Designing a minibinder against an actinomycete carrier domain

The target was a carrier domain-containing protein from Actinomycetes, and the sequence used may represent just one domain of it.

Target sequence: MTAPALDDWLAEKIAGYLSVTPESVDRDRSLADYGLDSVYAVTLCGEIEDEFGLVVEPTLAWDHPTVNAMSDHLETLLGSGV

The site considered here comprised the target's helical residues Ser38, Val39, Val42, Thr43, Glu49, Asp50, Trp62 and Asp63, together with Asp37 and the stretch from Val55 to Thr59 in loops. It therefore mixed nonpolar surface with acidic side chains.

The starting minibinder had 92 residues: SKEIEELIRKILESLLILTKYGNLSERDAIEIFERIVRDILNGVPIEEIIAFLRELEEANKDSPEFKYNSFYLLYYTRKFHKAVAEARARNQ

Modelled complex:
């Protein structure tokens, strides 16, 4: 079983929220600087819960403010088991 | 249900926490809580409820702590709305 490509999945979701292509998402740039608002940030938390079965804090995008930071955090949660 | 009761409690707790950081009294928090619950149970679209919560956040925009903690209010409100909608769909 292959692990999901979390950074790719996150970039695709964020690109959809911002109406840009996933290739244009800079994975080390702050999501607040892209203009990701609080509603989309909370929506993303719900999508993570639905896709991966992870319960994450609703402040996820504030606490881990780039695609790569968020991906690293989620991988830690997946690796520690549920 | 237990999950719906827990979500309702989390909404109230989130509002009471916000009274620490903004011009929001506990009485105001309880009135807002009752409005959110009533509106969701009456089938008000989630977009109207979110618009109200954004106005509350805007009225307290000088407090980063208010904004940070309002993520929890938004989160539990959306989950409660979804849970009510699912329960109604099952009831047809």
């Amino acid at each position: 079983m292959t692990a999901p490509a979390l950074d790719d999945w996150l970039a695709e979701k964020i690109a959809g929220y911002l109406s840009v292509t996933p290739e244009s998402v800079d994975r080390d740039r702050s999501l607040a600087d892209y203009g990701l608002d609080s509603v989309y940030a909370v929506t993303l938390c719900g999508e993570i819960e639905d896709e991966f079965g992870l319960v994450v804090e609703p402040t996820l995008a504030w606490d881990h403010p780039t695609v790569n930071a968020m991906s690293d955090h989620l991988e830690t949660l997946l690796g520690s088991g549920v | 249900s237990k999950e719906i009761e827990e979500l309702i409690r989390k909404i109230l707790e989130s509002l009471l926490i916000l009274t620490k950081y903004g011009n929001l009294s506990e009485r105001d928090a309880i009135e807002i809580f009752e409005r959110i619950v009533r509106d969701i149970l009456n089938g008000v679209p989630i977009e109207e409820i979110i618009a109200f919560l954004r106005e509350l956040e805007e009225a307290n925009k000088d407090s980063p702590e208010f904004k940070y903690n309002s993520f929890y209010l938004l989160y539990y409100t959306r989950k409660f709305h979804k849970a009510v909608a699912e329960a109604r769909a099952r009831n047809q």

All structures and outcomes described here were computed, and none was measured in an experiment. Each variant was made from the best design so far, called the incumbent, and judged against it. The starting design could not be placed on the target with confidence.

F71W, in the binder's fourth helix, left the prediction essentially unchanged. Exchanging one aromatic ring for a larger one still gave no dependable binding geometry, and the starting design remained the incumbent.

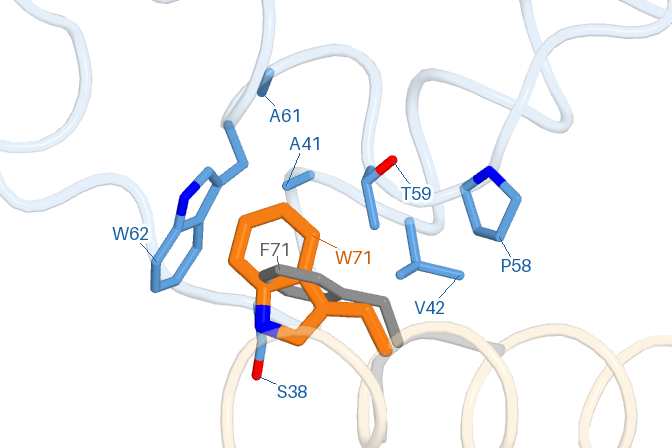
F71W is shown with the old side chain in gray, the new one in orange and target residues, including Val42, Pro58 and Trp62, in blue. Only one of the repeated predictions is pictured each time, with dashes for its possible hydrogen bonds; the text goes by what most predictions agree on, which may be fewer bonds.

Y72F, at the next position in the helix, gave a predicted loss. It removed a hydroxyl group, but neither complex was reliable enough to show why that mattered.

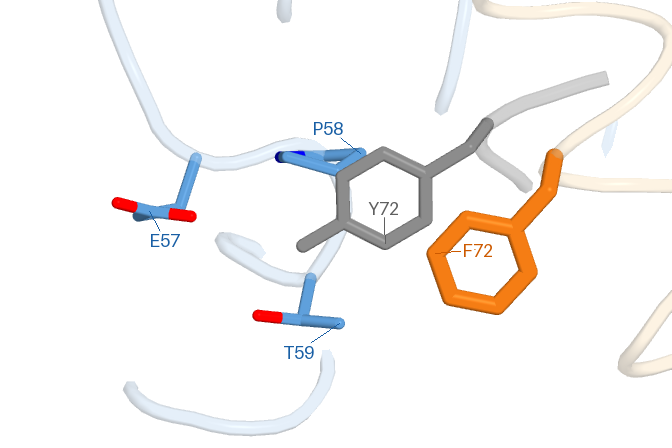
Y72F is shown with target Glu57, Pro58 and Thr59.

Y68S, a helical turn earlier, also brought a predicted loss. A large aromatic side chain became a small polar one, and the binder's placement stayed too uncertain for contacts to explain the result.

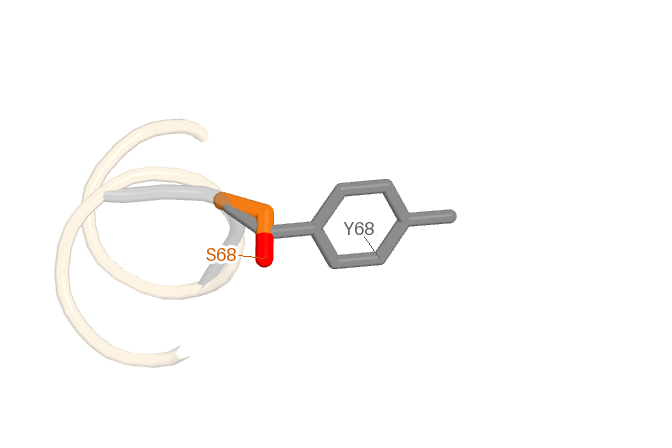
Y68S is shown with the old binder laid onto the new pose and no target residue near enough to draw.

The double replacement K67D/K79M was a predicted loss as well. It took positive charge off the fourth helix, but the docking remained unresolved and neither change could be blamed alone. The starting design stayed in place.

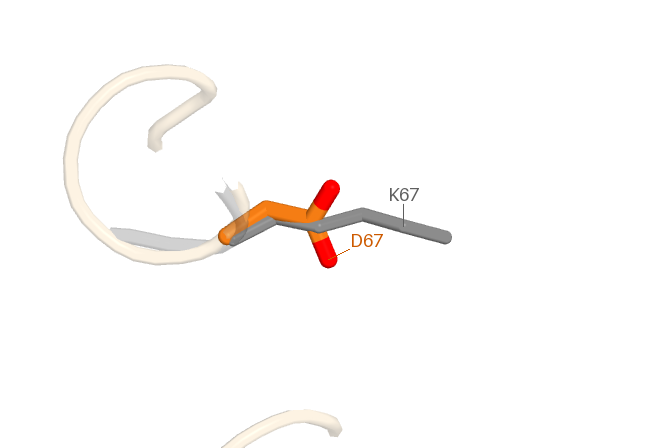
K67D is shown with the old binder overlaid on the new pose and no target residue within drawing range.

F71L produced a large predicted gain and became the incumbent. The binder now docked confidently, with Leu71 nestled among target Ser38, Val42, Pro58, Thr59 and Trp62. Leucine is hydrophobic but smaller than phenylalanine or tryptophan, so it probably fitted a hollow that the rings could not, allowing the rest of the helix to settle against the target.

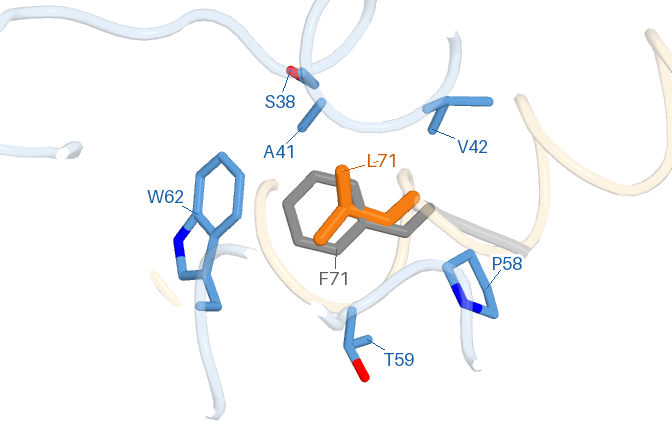
F71L is shown among target Ser38, Val42, Pro58, Thr59 and Trp62.

On this new incumbent, Y68R gave a predicted loss. Binder Tyr68 had rested against target Thr59 and Trp62 while hydrogen bonding to Asp63. Arginine kept the Thr59 contact and formed a salt bridge with Asp63, but both it and binder Lys67 lost their packing against Trp62. The added charge pair apparently did not repay the loss of contact with that aromatic surface.

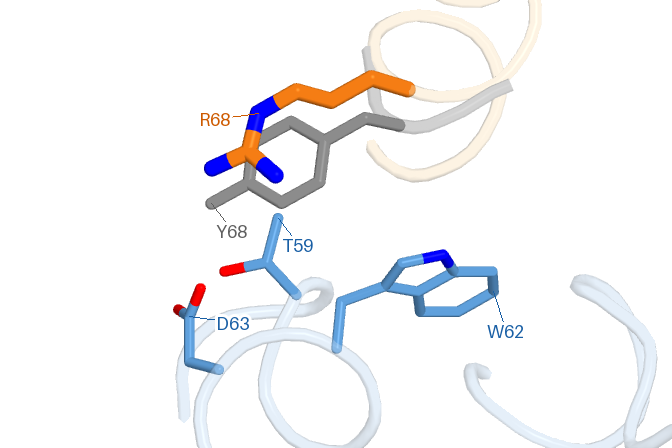
Y68R is shown beside target Thr59, Trp62 and Asp63.

Y72F, now tested alongside Leu71, caused a large predicted loss. The ring still lay against target Pro58 and Thr59, but without its hydroxyl it could not hydrogen bond to target Glu57. Farther along the helix, binder Tyr75 lost its hydrogen bond to target Glu49, and binder Lys82 its salt bridge to target Asp50. The hydroxyl may therefore have helped align the whole helix.

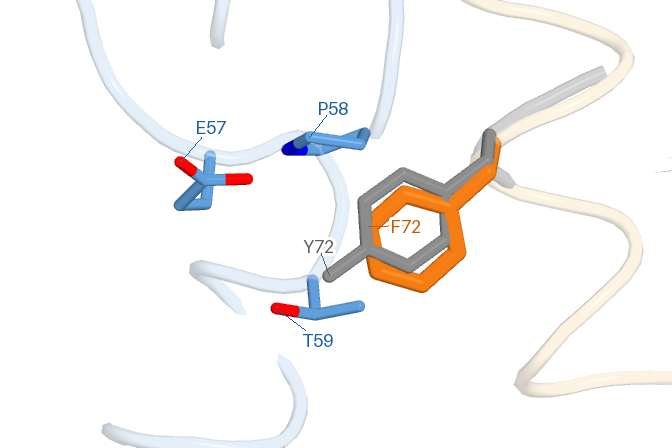
Y72F is shown next to target Glu57, Pro58 and Thr59.

Y72E/L74H led to a large predicted loss, and the binder could no longer be placed reliably. In the incumbent, Tyr72 had engaged the target's Glu57 to Thr59 loop, while Leu74 had covered target Ser38, Val39 and Val42. An acid near Glu57 and a polar ring near the valines could each be unfavorable, but this variant did not separate their effects.

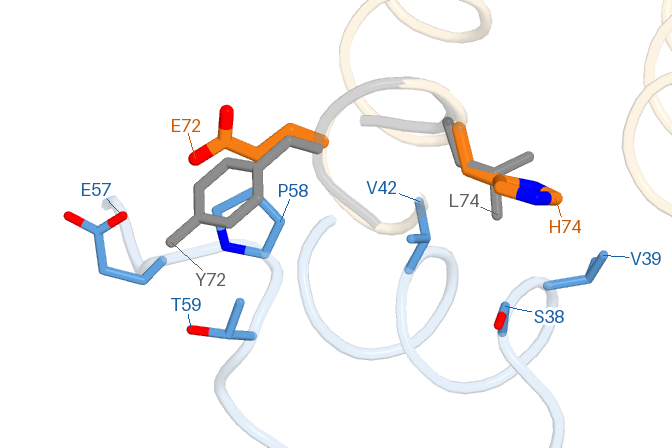
Y72E/L74H is shown with target Ser38, Val39, Val42, Glu57, Pro58 and Thr59.

With L71M came a large predicted loss. Methionine reached the same target residues as leucine, so the contacts alone did not explain it. Possibly the unbranched, more flexible chain filled the hollow less snugly or cost more to hold still.

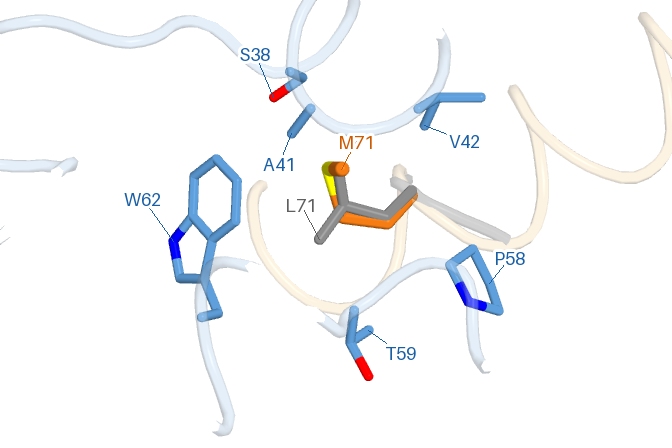
L71M is shown among target Ser38, Val42, Pro58, Thr59 and Trp62.

L71I likewise gave a large predicted loss. Where leucine had sat between target Val42, Pro58 and Trp62, isoleucine yielded no trustworthy docking. The two are isomers, but isoleucine branches closer to the backbone and favors helices less. Shape thus seemed to matter here beyond size and hydrophobicity.

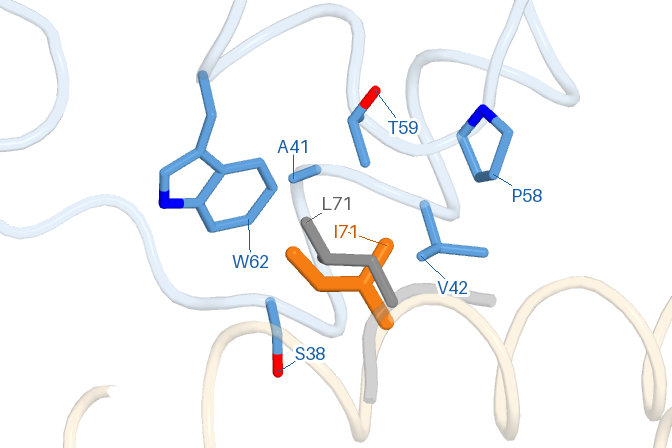
L71I is shown with target Ser38, Val42, Pro58, Thr59 and Trp62.

Y72M resulted in a large predicted loss and an uncertain binding geometry. Methionine offered neither the flat ring that had met target Pro58 and Thr59 nor the hydroxyl that had bonded to target Glu57, suggesting that nonpolar bulk was not enough.

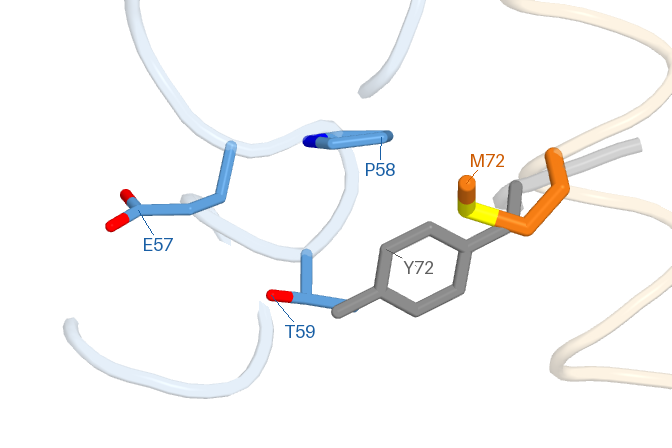
Y72M is shown beside target Glu57, Pro58 and Thr59.

For Y68F, the predicted loss was large. Phenylalanine could not hydrogen bond to target Asp63, only grazed Thr59 and no longer leaned on Trp62, which also lost its contact with binder Lys67. Arginine, which had kept a polar link to Asp63, had cost less. That comparison suggested that the link mattered and helped hold the tyrosine ring in position.

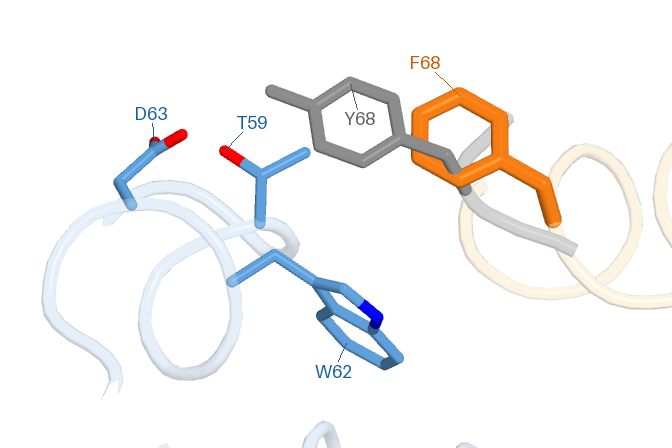
Y68F is shown with target Thr59, Trp62 and Asp63.

Y72E alone brought a large predicted loss. Glutamate kept only a glancing contact with target Pro58, and target Glu49 lost both its hydrogen bond from binder Tyr75 and its salt bridge with binder Lys79. Repulsion from target Glu57 may have compounded the removal of the ring and hydroxyl. Because this replacement was so damaging by itself, the earlier double variant established little about L74H.

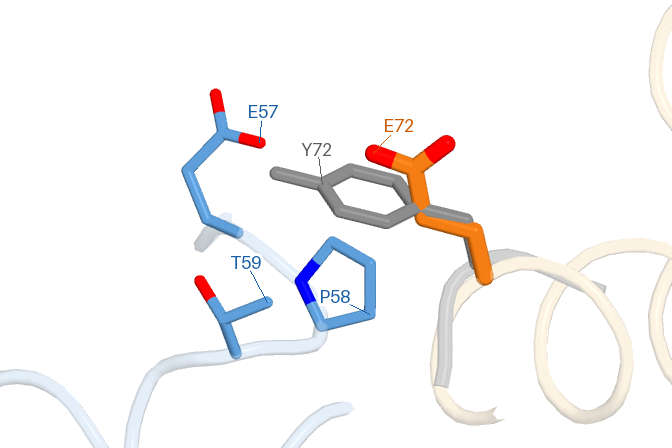
Y72E is shown near target Glu57, Pro58 and Thr59.

R78M/K82R, later in the fourth helix, gave a predicted gain, and both replacements joined Leu71 in the incumbent. Binder Met78 only brushed target Val42 and Thr43, as arginine had, while binder Arg82 preserved lysine's salt bridge to target Asp50. These similar contacts did not account for the gain. Methionine might better suit its uncharged neighbors, or arginine might pair better with the carboxylate, but neither was tested alone.

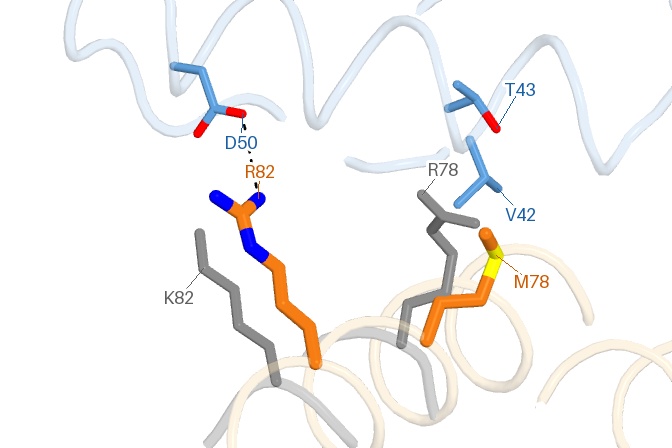
R78M/K82R is shown with target Val42, Thr43 and Asp50.

K67V earned a predicted gain and was carried forward. Binder Lys67 had lain against target Trp62, whereas valine made only light contact with Ser38 and Trp62. Elsewhere, relative to the incumbent, binder Leu71 picked up packing against target Val42, a contact also seen in earlier models, and binder Tyr75 did so against target Glu49. The benefit may have been indirect, with the shorter side chain letting the helix seat more closely.

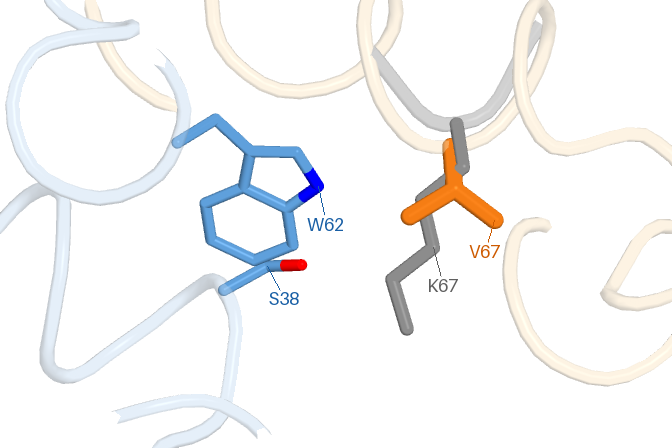
K67V is shown beside target Ser38 and Trp62.

L71S produced a large predicted loss and was not kept. Serine still met target Pro58, Thr59 and Trp62 but fell short of Ser38 and Val42, and binder Tyr75 lost its packing against target Glu49. The small polar side chain probably left the hollow partly empty, again consistent with a need for leucine's particular shape.

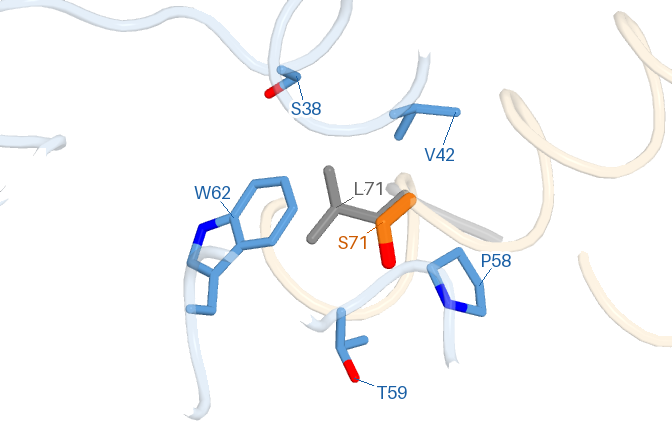
L71S is shown among target Ser38, Val42, Pro58, Thr59 and Trp62.

The best design overall was K67V/F71L/R78M/K82R, which showed a large predicted gain over the start and a confidently modelled interface.

Final sequence: SKEIEELIRKILESLLILTKYGNLSERDAIEIFERIVRDILNGVPIEEIIAFLRELEEANKDSPEFVYNSLYLLYYTMKFHRAVAEARARNQ

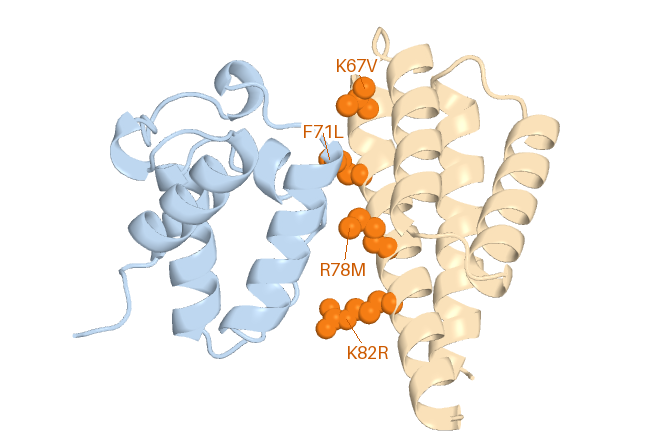
The whole final complex is shown with the target in pale blue, the binder in pale orange and the side chains that differ from the start as orange spheres.

Taken together, the predictions favored a binder helix with a closely fitted nonpolar center and polar partners for the target's surrounding acids. At that center, binder position 71 needed leucine, facing target Val42, Pro58 and Trp62, with binder Leu74 covering the adjacent valines. Binder positions 68 and 72 favored tyrosine, which combined ring packing with hydrogen bonds to target Asp63 and Glu57, respectively. Toward the edges, the predictions preferred valine to lysine at 67, and methionine at 78 together with arginine at 82, the latter opposite target Asp50.

Other modelled contacts supported the interface, although these positions were never varied individually. Binder Tyr75 and Lys79 engaged target Glu49. From the third helix, binder Ile50 and Arg54 lay against target Val39, Arg54 also paired with target Asp37, and the binder's own Glu57 hydrogen bonded to target Ser38.

The predictions argued against aromatic residues, methionine, isoleucine or serine at binder position 71, and against every replacement tried for Tyr68 or Tyr72, including an acid beside target Glu57. On this surface, even changes usually called conservative, such as leucine to isoleucine or tyrosine to phenylalanine, carried large predicted losses.